Q: The target is an ABM domain-containing protein from Pseudomonas: MSEQVSTLVFIKANDGPRVCTELENRLQQLVSQSLGEPGCLAYSLQRSLTDHHLWLLQGTWQSTDALNAYLCQPPLQMLGGLLSERLVVEMDLHTFSGAVAQVEAVTSSPYAQAFA

The starting antibody Fv, numbered sequentially along each chain, is: VH: DVQLQESGPSLVKPSQTLSLTCSVTGDSIAGQQSSWIRKFPGNRLEYMGYVVADGSTYYNPSLKSRISITRDTSKNQYYLDLNSVTTEDTATYYCANGGLAYWGQGTLVTVSA VL: DIVLTQSPATLSVTPGNSVSLSCRASQSINEFLHWYQQKSHESPRLLIKYATQSLSGIPSRFSGSGSGTDFTLSINSVETEDFGMYFCQQNNNLPITFGGGTKLEIK

A model of the two together, with the target as the first chain:
């Protein structure tokens, strides 16, 4: 039984009046595409509360083999296009053992109430 | 080995809710994107939406607030509810899992008075 | 919405000959184009993903090409089991959309 693994991609948006809207569209499409890849258990997009140019893509994968297959597929490869189109200034990909914690609706989670 | 089977009524009256079930065998839906697609008379396909492992959903804007896709991982099933149907909703409905990698055989639903 | 236009609508061919099926997108969808086969009374079957990548178990006579807006599914030396409907699907943009299909039939 393969151990789950996770990815975190930190993305720093470029400056510009329409960059964040276009970038959010592109990243939301990436999320939908990544969720369709074999072995993708979860995939989400988050935006920093304190640095509105900073975005985070988080993914959980069934196994290292599933992640390695995904790394070679168009959804992730298209991230390079964001740099060449000047939508982002940098990206930083990290991989980890284990899953990224899934977030449920706050009003339905007893743990969210406890931390509030 | 993965098999999907749609089930539900074949005839629904206008203004009612169309409710379908997709039963999946051979793999767990907990780790997959679970979709509904329909094929209208005349062979036009429309992607309706999905639900994924963390419970997040996506719905085609063409269906607006009429659609709901839910799941029950303990039964390895997911569900389509389409509210306020009209004769324009007559179609063959397919469930598909693993993105669009595995499809059911489809079930014809007729909306008629 | 991205419109996928498939041509021809019907393609008649004698087994043993080769054919090409066209799918054109209303705007660039990069390589996010996938090909399906659906025979009568069967579930759709994914043949090619990302324009050119054949799935395991798909006969080598099927191949895909193209990127951007123009895509082709090629079938070299058509066999009698290949007759049926073929449709393309894109997931570059939401909503996911499908082409109108090409019916491959015996001449």
């Amino acid at each position: 039984m393969s151990e789950q693994v996770s990815t975190l991609v930190f993305i720093k948006a470029n400056d510009g009046p329409r960059v964040c809207t276009e970038l959010e569209n592109r990243l939301q499409q990436l999320v939908s595409q990544s969720l369709g890849e074999p072995g993708c258990l979860a995939y989400s997009l988050q935006r920093s509360l304190t640095d509105h140019h900073l975005w985070l893509l988080q993914g959980t994968w069934q196994s290292t083999d599933a992640l390695n297959a995904y790394l070679c597929q168009p959804p992730l490869q298209m991230l390079g296009g964001l740099l060449s189109e000047r939508l982002v200034v940098e990206m930083d990909l990290h991989t980890f053992s284990g899953a990224v914690a899934q977030v449920e609706a706050v009003t339905s989670s007893p743990y969210a109430q406890a931390f509030a | 080995d993965v098999q999907l089977q749609e089930s539900g009524p074949s005839l629904v009256k206008p203004s009612q809710t169309l409710s379908l079930t997709c039963s999946v065998t051979g793999d767990s839906i907990a780790g997959q994107q679970s979709s509904w697609i329909r094929k209208f008379p005349g062979n036009r396909l429309e992607y309706m939406g999905y639900v994924v492992a963390d419970g997040s959903t996506y719905y085609n804007p063409s269906l607006k607030s009429r659609i709901s896709i839910t799941r029950d991982t303990s039964k390895n099933q997911y569900y389509l509810d389409l509210n306020s149907v009209t004769t324009e909703d007559t179609a063959t409905y397919y469930c598909a899992n693993g993105g669009l990698a595995y499809w059911g055989q489809g079930t014809l639903v007729t909306v008629s008075a | 919405d991205i419109v996928l236009t498939q041509s021809p609508a019907t393609l008649s061919v004698t087994p043993g000959n080769s054919v090409s099926l066209s799918c054109r997108a209303s705007q660039s969808i990069n390589e996010f184009l996938h090909w399906y086969q659906q025979k009568s009374h069967e579930s759709p079957r994914l043949l090619i993903k990302y324009a050119t990548q054949s799935l395991s178990g798909i006969p080598s006579r099927f191949s895909g090409s193209g990127s951007g807006t123009d895509f082709t599914l090629s079938i070299n030396s058509v066999e009698t089991e290949d007759f049926g409907m073929y449709f393309c699907q894109q997931n570059n943009n939401l909503p996911i959309t499908f082409g109108g299909g090409t019916k491959l039939e015996i001449k």

A: Every structure and binding effect discussed here is computed, not measured.

Q: The first candidate is VH Tyr50Phe/Ala53Gly with VL Tyr50Trp. VH Tyr50 and Ala53 only graze the target, while VL Tyr50 hydrogen-bonds to target Glu37 and rests against Gln73, Pro74 and Pro75. Would these mutations make the binder better?

A: Probably not; it looks far worse, with no reliable binding pose predicted. Losing the VL tyrosine's bond to Glu37 may matter, but no mutation is isolated. The starting design remains the template.

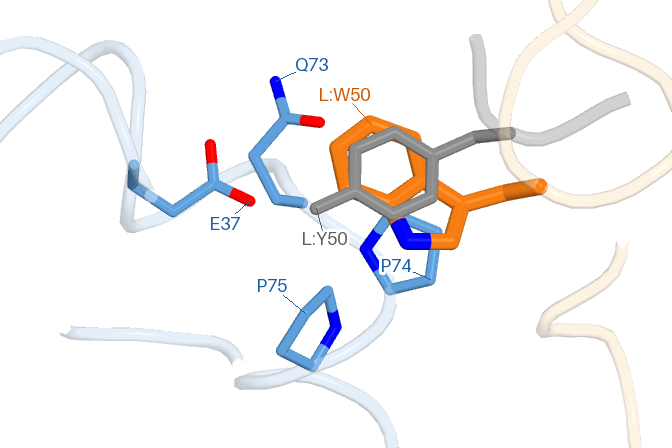
VL Tyr50Trp beside target Glu37, Gln73, Pro74 and Pro75, with the old side chain gray, the new one orange and target residues blue. Only one of the repeated predictions is pictured each time, with dashes for its possible hydrogen bonds; the text counts only contacts that most of the models share.

Q: VH Gln33 contacts target Leu35. VL Phe32 covers target Gln33, Pro74, Pro75 and Met78, and the VL Asn92 backbone bonds to target Gln33. Would the binder bind better or worse after VH Gln33Leu with VL Phe32Val/Asn92Tyr?

A: Much worse, by prediction, and its placement is uncertain. One possibility is that valine is too small for the largely nonpolar patch under the phenylalanine.

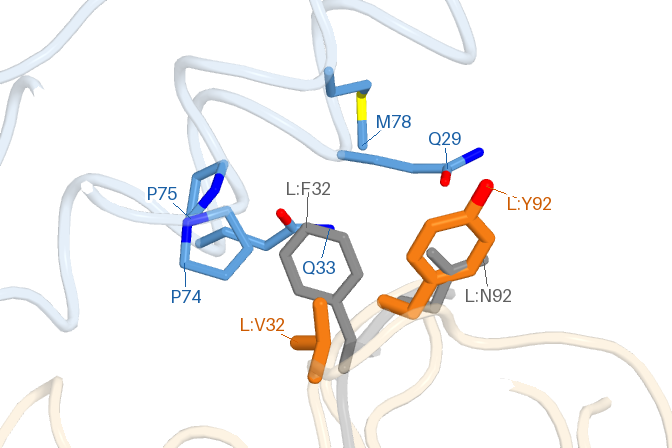
VL Phe32Val/Asn92Tyr with target Gln29, Gln33, Pro74, Pro75 and Met78.

Q: VH Gly98 skims target Gly36, while VL Asn30 and Glu31 lie against target Met78 and Pro74, respectively. Is it correct to say that VH Gly98Gln with VL Asn30Tyr/Glu31Phe outperforms the template?

A: No, it is predicted to underperform badly. No dependable complex emerges, so crowding by three larger side chains is only a guess.

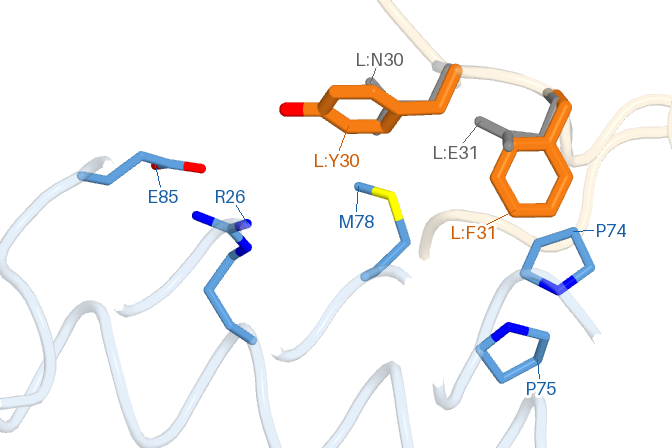
VL Asn30Tyr/Glu31Phe, overlaid on the template's pose, near target Pro74, Pro75 and Met78.

Q: VH Val52 contacts target Leu35, VH Ala53 brushes target Leu41 and Gln102, and VH Asp54 just reaches that same Gln102. Gain, loss or no change from VH Val52Asn/Ala53Tyr/Asp54His?

A: A predicted gain, and this becomes the template. The pose shifts, setting VH Asn52 against target Ala42 and VH His54 against target Gln102. VH Tyr53 lies on target Gln4 and Leu41, hydrogen-bonding to the former and pairing backbones with the latter. VH Gln33 now also contacts Leu41 and bonds to the target backbone at Leu35 and Cys40, although VL Asn91 loses a backbone bond to target Gln33. Together, the mutations seem to seat CDR-H2 against a strand it previously only grazed.

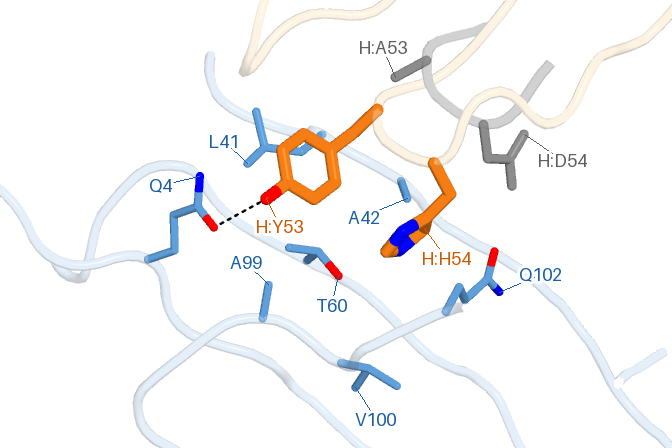
VH Ala53Tyr/Asp54His among target Gln4, Leu41, Ala42, Thr60 and Gln102.

Q: VH Gly31 lightly touches target Leu41. VL Asn91 bonds through its backbone to target Ser32 and Gln33, and VL Asn93 contacts target Gln29. How does VH Gly31Asp with VL Asn91Ser/Asn93Ser alter recognition?

A: Predicted recognition worsens sharply, leaving no trustworthy pose. Serine can make the same backbone bonds, so the cause is unclear; an altered loop shape or a charge beside Leu41 could contribute.

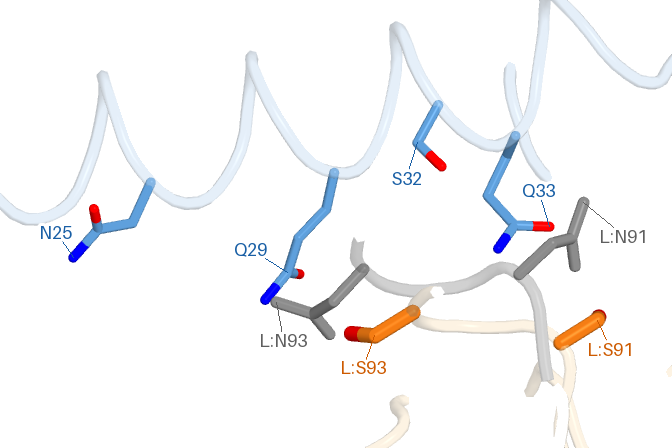
VL Asn91Ser/Asn93Ser with target Asn25, Gln29, Ser32 and Gln33.

Q: VH Ser56 grazes target Gln102, VL Glu31 meets target Pro74, and VL Phe32 covers the target's proline and methionine patch. Is the interaction likely to be reinforced by VH Ser56Val with VL Glu31Tyr/Phe32Arg?

A: No, it is expected to be severely undermined, and the binder cannot be placed with confidence. Charged, flexible arginine may be a poor substitute for a ring on that patch.

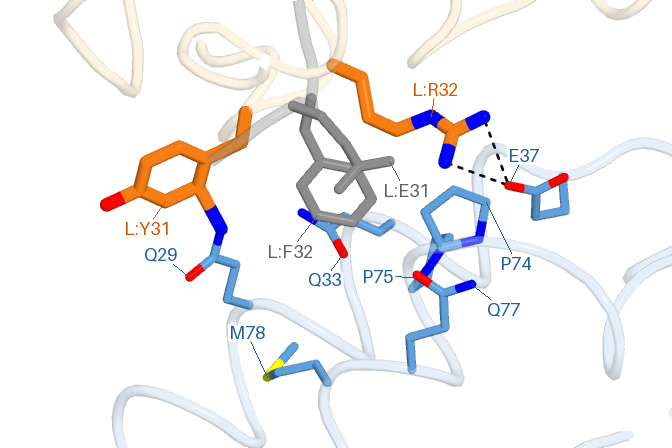
VL Glu31Tyr/Phe32Arg near target Gln33, Pro74, Pro75 and Met78.

Q: Next is VH Gln33Tyr with VL Glu31Ser/Tyr50Arg. VH Gln33 bonds to the target backbone at Leu35 and Cys40. Both VL residues contact target Pro74, and the tyrosine also bonds to target Glu37. Would this make the binder better?

A: Probably not; the prediction is far worse, without a credible pose. Arginine could in principle pair with Glu37, but this candidate gives up side chains that already hydrogen-bond from both chains, which may cost more.

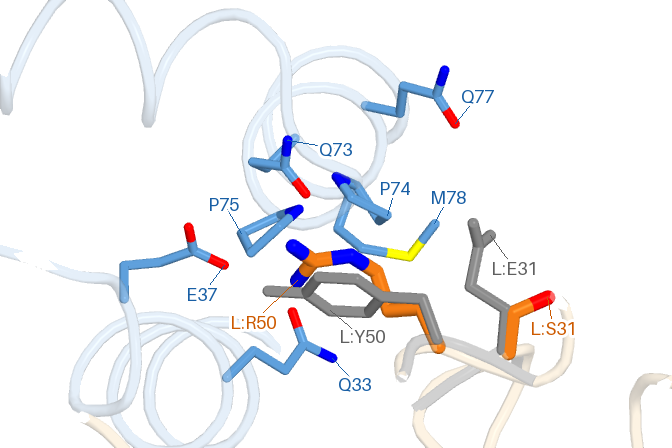
VL Glu31Ser/Tyr50Arg, overlaid on the template's pose, by target Glu37, Gln73, Pro74 and Pro75.

Q: VH Ile29 has no lasting target contact, and VH Tyr50 rests on target Leu35. Would binding be better or worse after VH Ile29Ala/Tyr50Leu?

A: Better, as modelled, and both mutations enter the template. VH Ala29 makes no steady contact either, and VH Leu50 only brushes Leu35. The VL Leu94 backbone gains a bond to target Ser32, while VL Asn93 loses its packing against target Gln29. These contacts do not clearly explain the gain, which may be indirect.

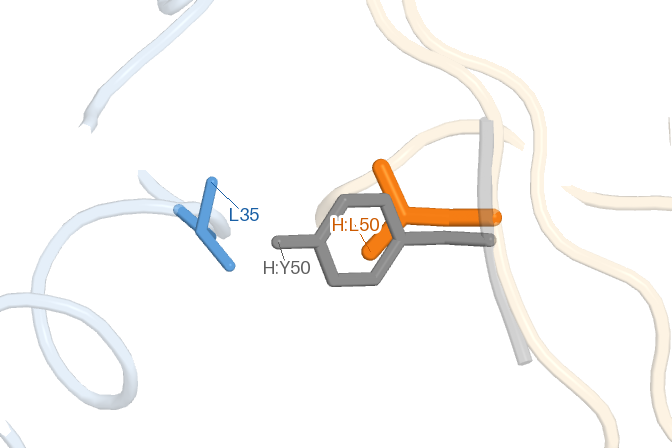
VH Tyr50Leu beside target Leu35.

Q: VH Tyr53 engages target Gln4 and Leu41, VH His54 contacts target Gln102, and VL Leu94 touches and bonds to target Ser32. Does VH Tyr53Ala/His54Asn with VL Leu94Lys outperform the template?

A: No, it is predicted to underperform. VH Ala53 keeps the packing and backbone pairing with Leu41 but loses Gln4, and VH Asn54 still meets Gln102. VL Lys94 touches Ser32 without the backbone bond, and VH Gln33 loses its bond to target Leu35. The tyrosine's reach is plausibly part of what is missing.

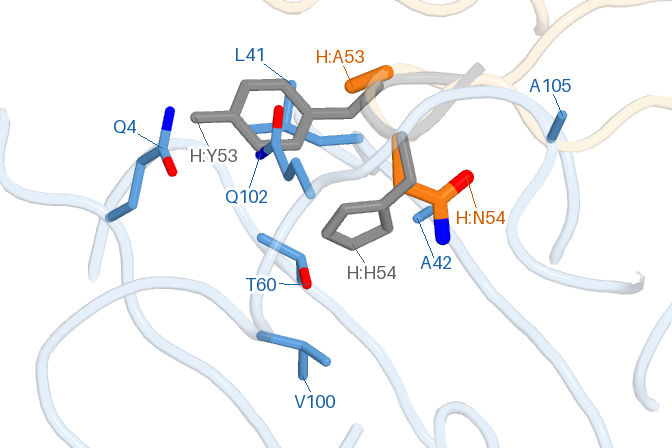
VH Tyr53Ala/His54Asn with target Gln4, Leu41, Thr60 and Gln102.

Q: VH Gly99 skims target Gly36, and VL Asn92 hydrogen-bonds to target Gln33. Gain, loss or no change from VH Gly99Asn with VL Asn92Leu?

A: A large predicted loss, with the binding geometry unresolved. Leucine cannot make the asparagine's side-chain bond, and there may be little room around the glycine.

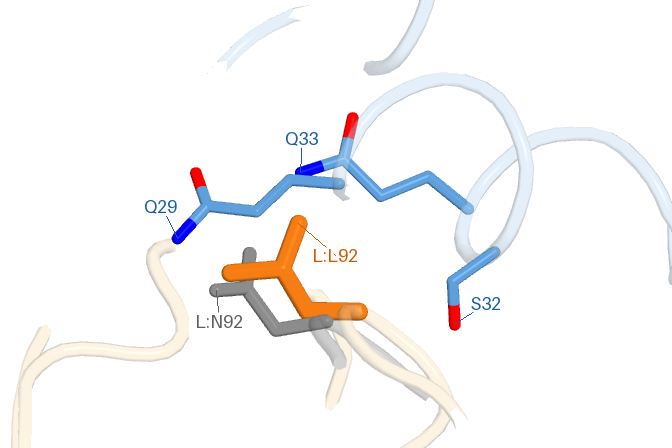
VL Asn92Leu, overlaid on the template's pose, near target Gln29, Ser32 and Gln33.

Q: VH Tyr53 lies on target Gln4 and Leu41, VL Asn93 grazes target Gln29 and Ser32, and VL Leu94 bonds to that serine. How does VH Tyr53Leu with VL Asn93Pro/Leu94Ile alter recognition?

A: Recognition is predicted to worsen greatly, and no convincing complex forms. Proline may distort a loop that binds through its backbone, while leucine lacks the tyrosine's ring and hydroxyl.

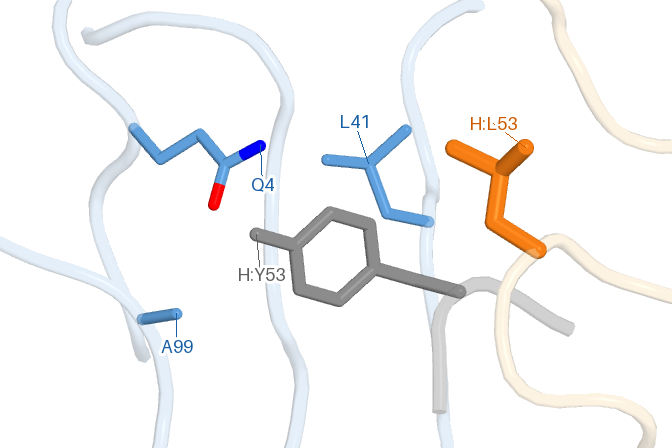
VH Tyr53Leu with target Gln4, Leu41 and Ala99.

Q: VH His54 contacts target Gln102, and the backbones of VL Asn91 and Leu94 both bond to target Ser32. Is the interaction likely to be reinforced by VH His54Leu with VL Asn91Ala/Leu94Val?

A: No, the prediction has it heavily undermined, with no pose to rely on. The original VL side chains may help hold their backbone in position, though the histidine's loss could also matter.

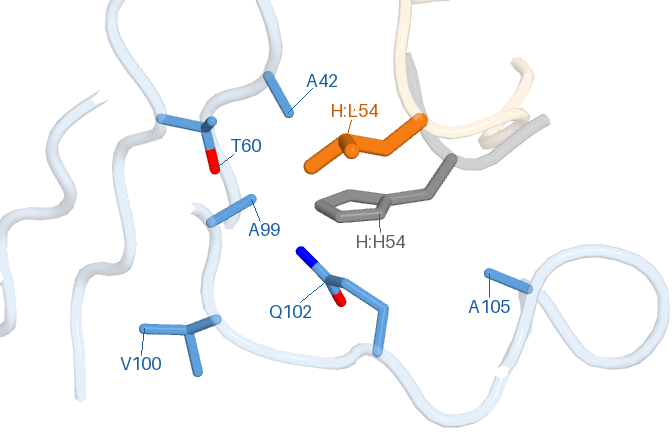
VH His54Leu, overlaid on the template's pose, near target Ala42, Thr60 and Gln102.

Q: VH Leu50 brushes target Leu35, VL Asn93 grazes target Gln29 and Ser32, and VL Ile96 makes no steady contact. Would VH Leu50Tyr with VL Asn93Gln/Ile96Thr make the binder better?

A: Probably, yes; it is predicted to improve and becomes the template. The restored VH Tyr50 rests on Leu35, VL Gln93 hydrogen-bonds to Gln29, and VL Thr96 has no lasting contact. VH Tyr53 adds contact with target Thr60, and VL Asn91 bonds to the backbone of target Ser32, while VH Gln33 loses its bond to target Cys40. Glutamine's extra length at VL 93 may help. Since swaps in both directions at VH 50 accompany gains, neither residue is clearly preferred there.

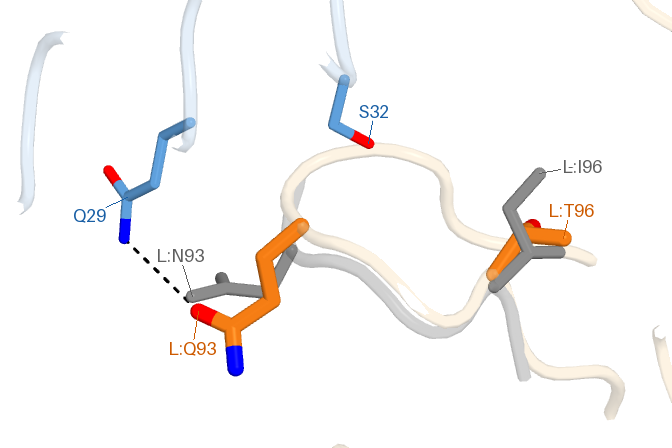
VL Asn93Gln/Ile96Thr with target Gln29 and Ser32.

Q: VH Tyr102 just reaches target Pro38, and VL Phe32 still covers target Gln33, Pro74, Pro75 and Met78. Would binding be better or worse after VH Tyr102Trp with VL Phe32Ser?

A: Far worse, apparently. The modelled pose is different, and neither new residue keeps steady contact. As with valine and arginine at VL 32, losing the ring is a plausible cause.

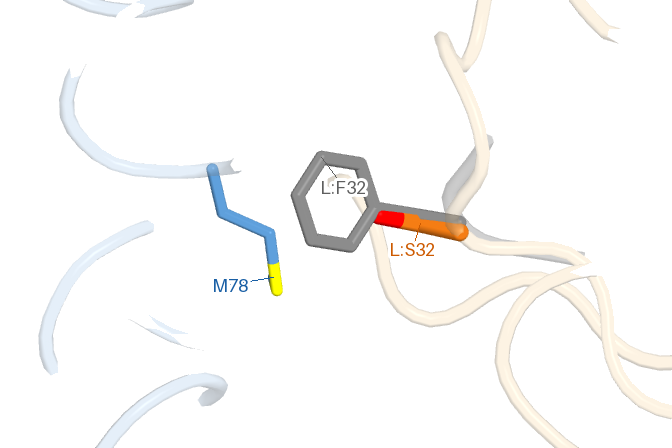
VL Phe32Ser near target Met78, with the template overlaid on the candidate's pose.

Q: VH Gln32 grazes target Leu41 and Gln62, VL Phe32 sits on its usual patch, and VL Leu94 bonds to target Ser32. Is it correct that VH Gln32Tyr with VL Phe32Pro/Leu94Asn outperforms the template?

A: No, it is expected to fall far short, and its position on the target is uncertain. Proline removes the aromatic surface and may also bend CDR-L1.

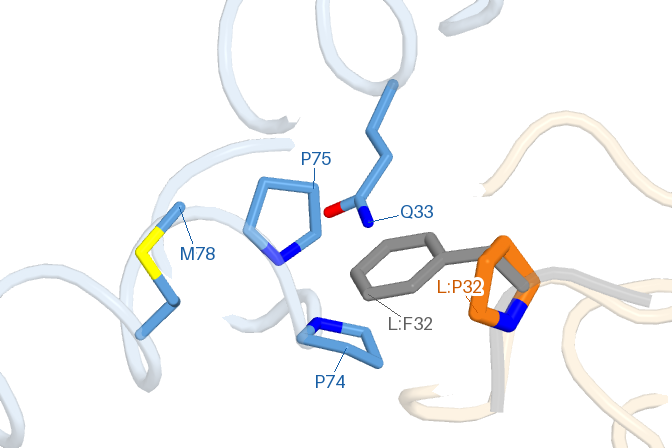
VL Phe32Pro with target Gln33, Pro74, Pro75 and Met78.

Q: VH Ser28 hydrogen-bonds to target Gln62, VH Gly99 skims target Leu35 through Pro38, and VL Asn91 bonds to target Ser32 and Gln33 through both side chain and backbone. Gain, loss or no change from VH Ser28Asp/Gly99Tyr with VL Asn91Phe?

A: A large computed loss, with no settled pose. Phenylalanine cannot supply the amide's bonds, and the new rings may crowd the interface.

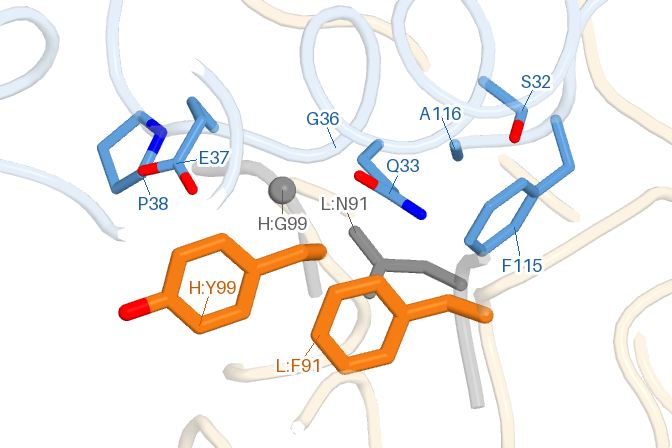
VL Asn91Phe and VH Gly99Tyr near target Ser32, Gln33, Gly36, Glu37 and Pro38.

Q: VH Gly98 lightly touches target Gly36, Glu37 and Pro38, and VL Asn92 bonds to target Gln33. How does VH Gly98Asp with VL Asn92Tyr alter recognition?

A: Predicted recognition becomes far worse, and the pose shifts. VH Asp98 grazes target Leu35 and Gly36. VL Tyr92 bonds to target Gln33 through its backbone instead, and VL Asn91 gains a similar bond. However, VH Gln33 loses its hold on target Leu35 and Leu41, and VH Tyr50 slips off Leu35. A carboxylate near Glu37 may push VH out of place, though the tyrosine could share the blame.

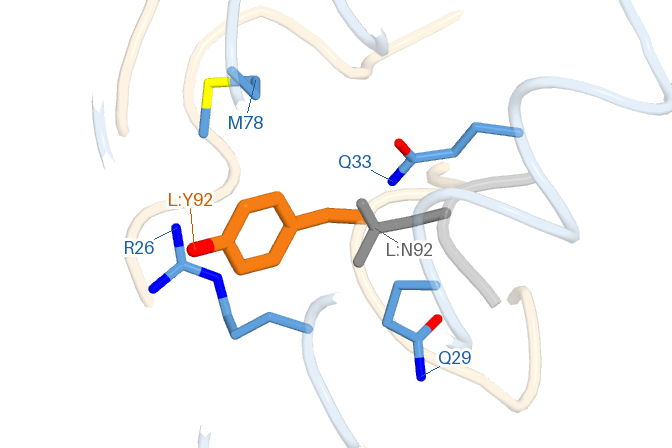
VL Asn92Tyr with target Arg26, Gln29, Gln33 and Met78.

Q: Which design is best overall?

A: The one carrying VH Ile29Ala/Val52Asn/Ala53Tyr/Asp54His and VL Asn93Gln/Ile96Thr. It is predicted to bind far better than the start, with a confidently modelled interface: VH: DVQLQESGPSLVKPSQTLSLTCSVTGDSAAGQQSSWIRKFPGNRLEYMGYVNYHGSTYYNPSLKSRISITRDTSKNQYYLDLNSVTTEDTATYYCANGGLAYWGQGTLVTVSA VL: DIVLTQSPATLSVTPGNSVSLSCRASQSINEFLHWYQQKSHESPRLLIKYATQSLSGIPSRFSGSGSGTDFTLSINSVETEDFGMYFCQQNNQLPTTFGGGTKLEIK

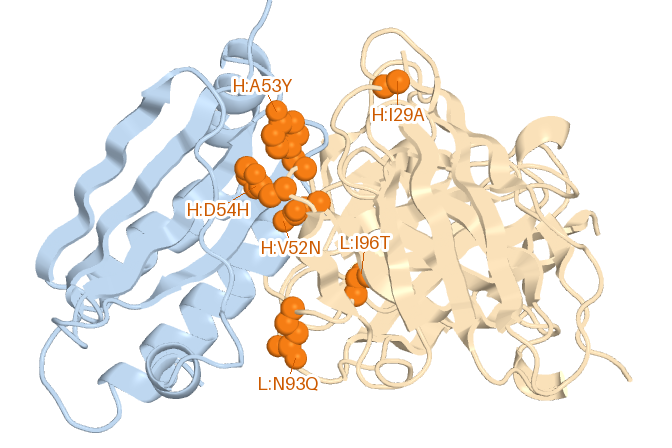
The whole final complex, with the target pale blue, the binder pale orange and side chains that differ from the start as orange spheres.

Q: What does this target want from a binder?

A: The predictions favor aromatic rings at VL 32 and 50, with phenylalanine over target Pro74, Pro75 and Met78, and tyrosine bonding to target Glu37. They favor the amides of VL Asn91, Asn92 and Gln93, supported by VL Leu94, along the target helix bearing Gln29, Ser32 and Gln33. They also favor VH Gln33 bonding to the target backbone at Leu35, and the polar and aromatic trio VH Asn52, Tyr53 and His54 against target Gln4, Leu41, Ala42, Thr60 and Gln102.

Because every candidate combines mutations, single-position preferences remain inferences. With that caution, the predictions argue against replacing the two VL rings, shrinking VH Tyr53, putting hydrophobic residues in place of the CDR-L3 amides, or adding side chains at VH Gly98 and Gly99.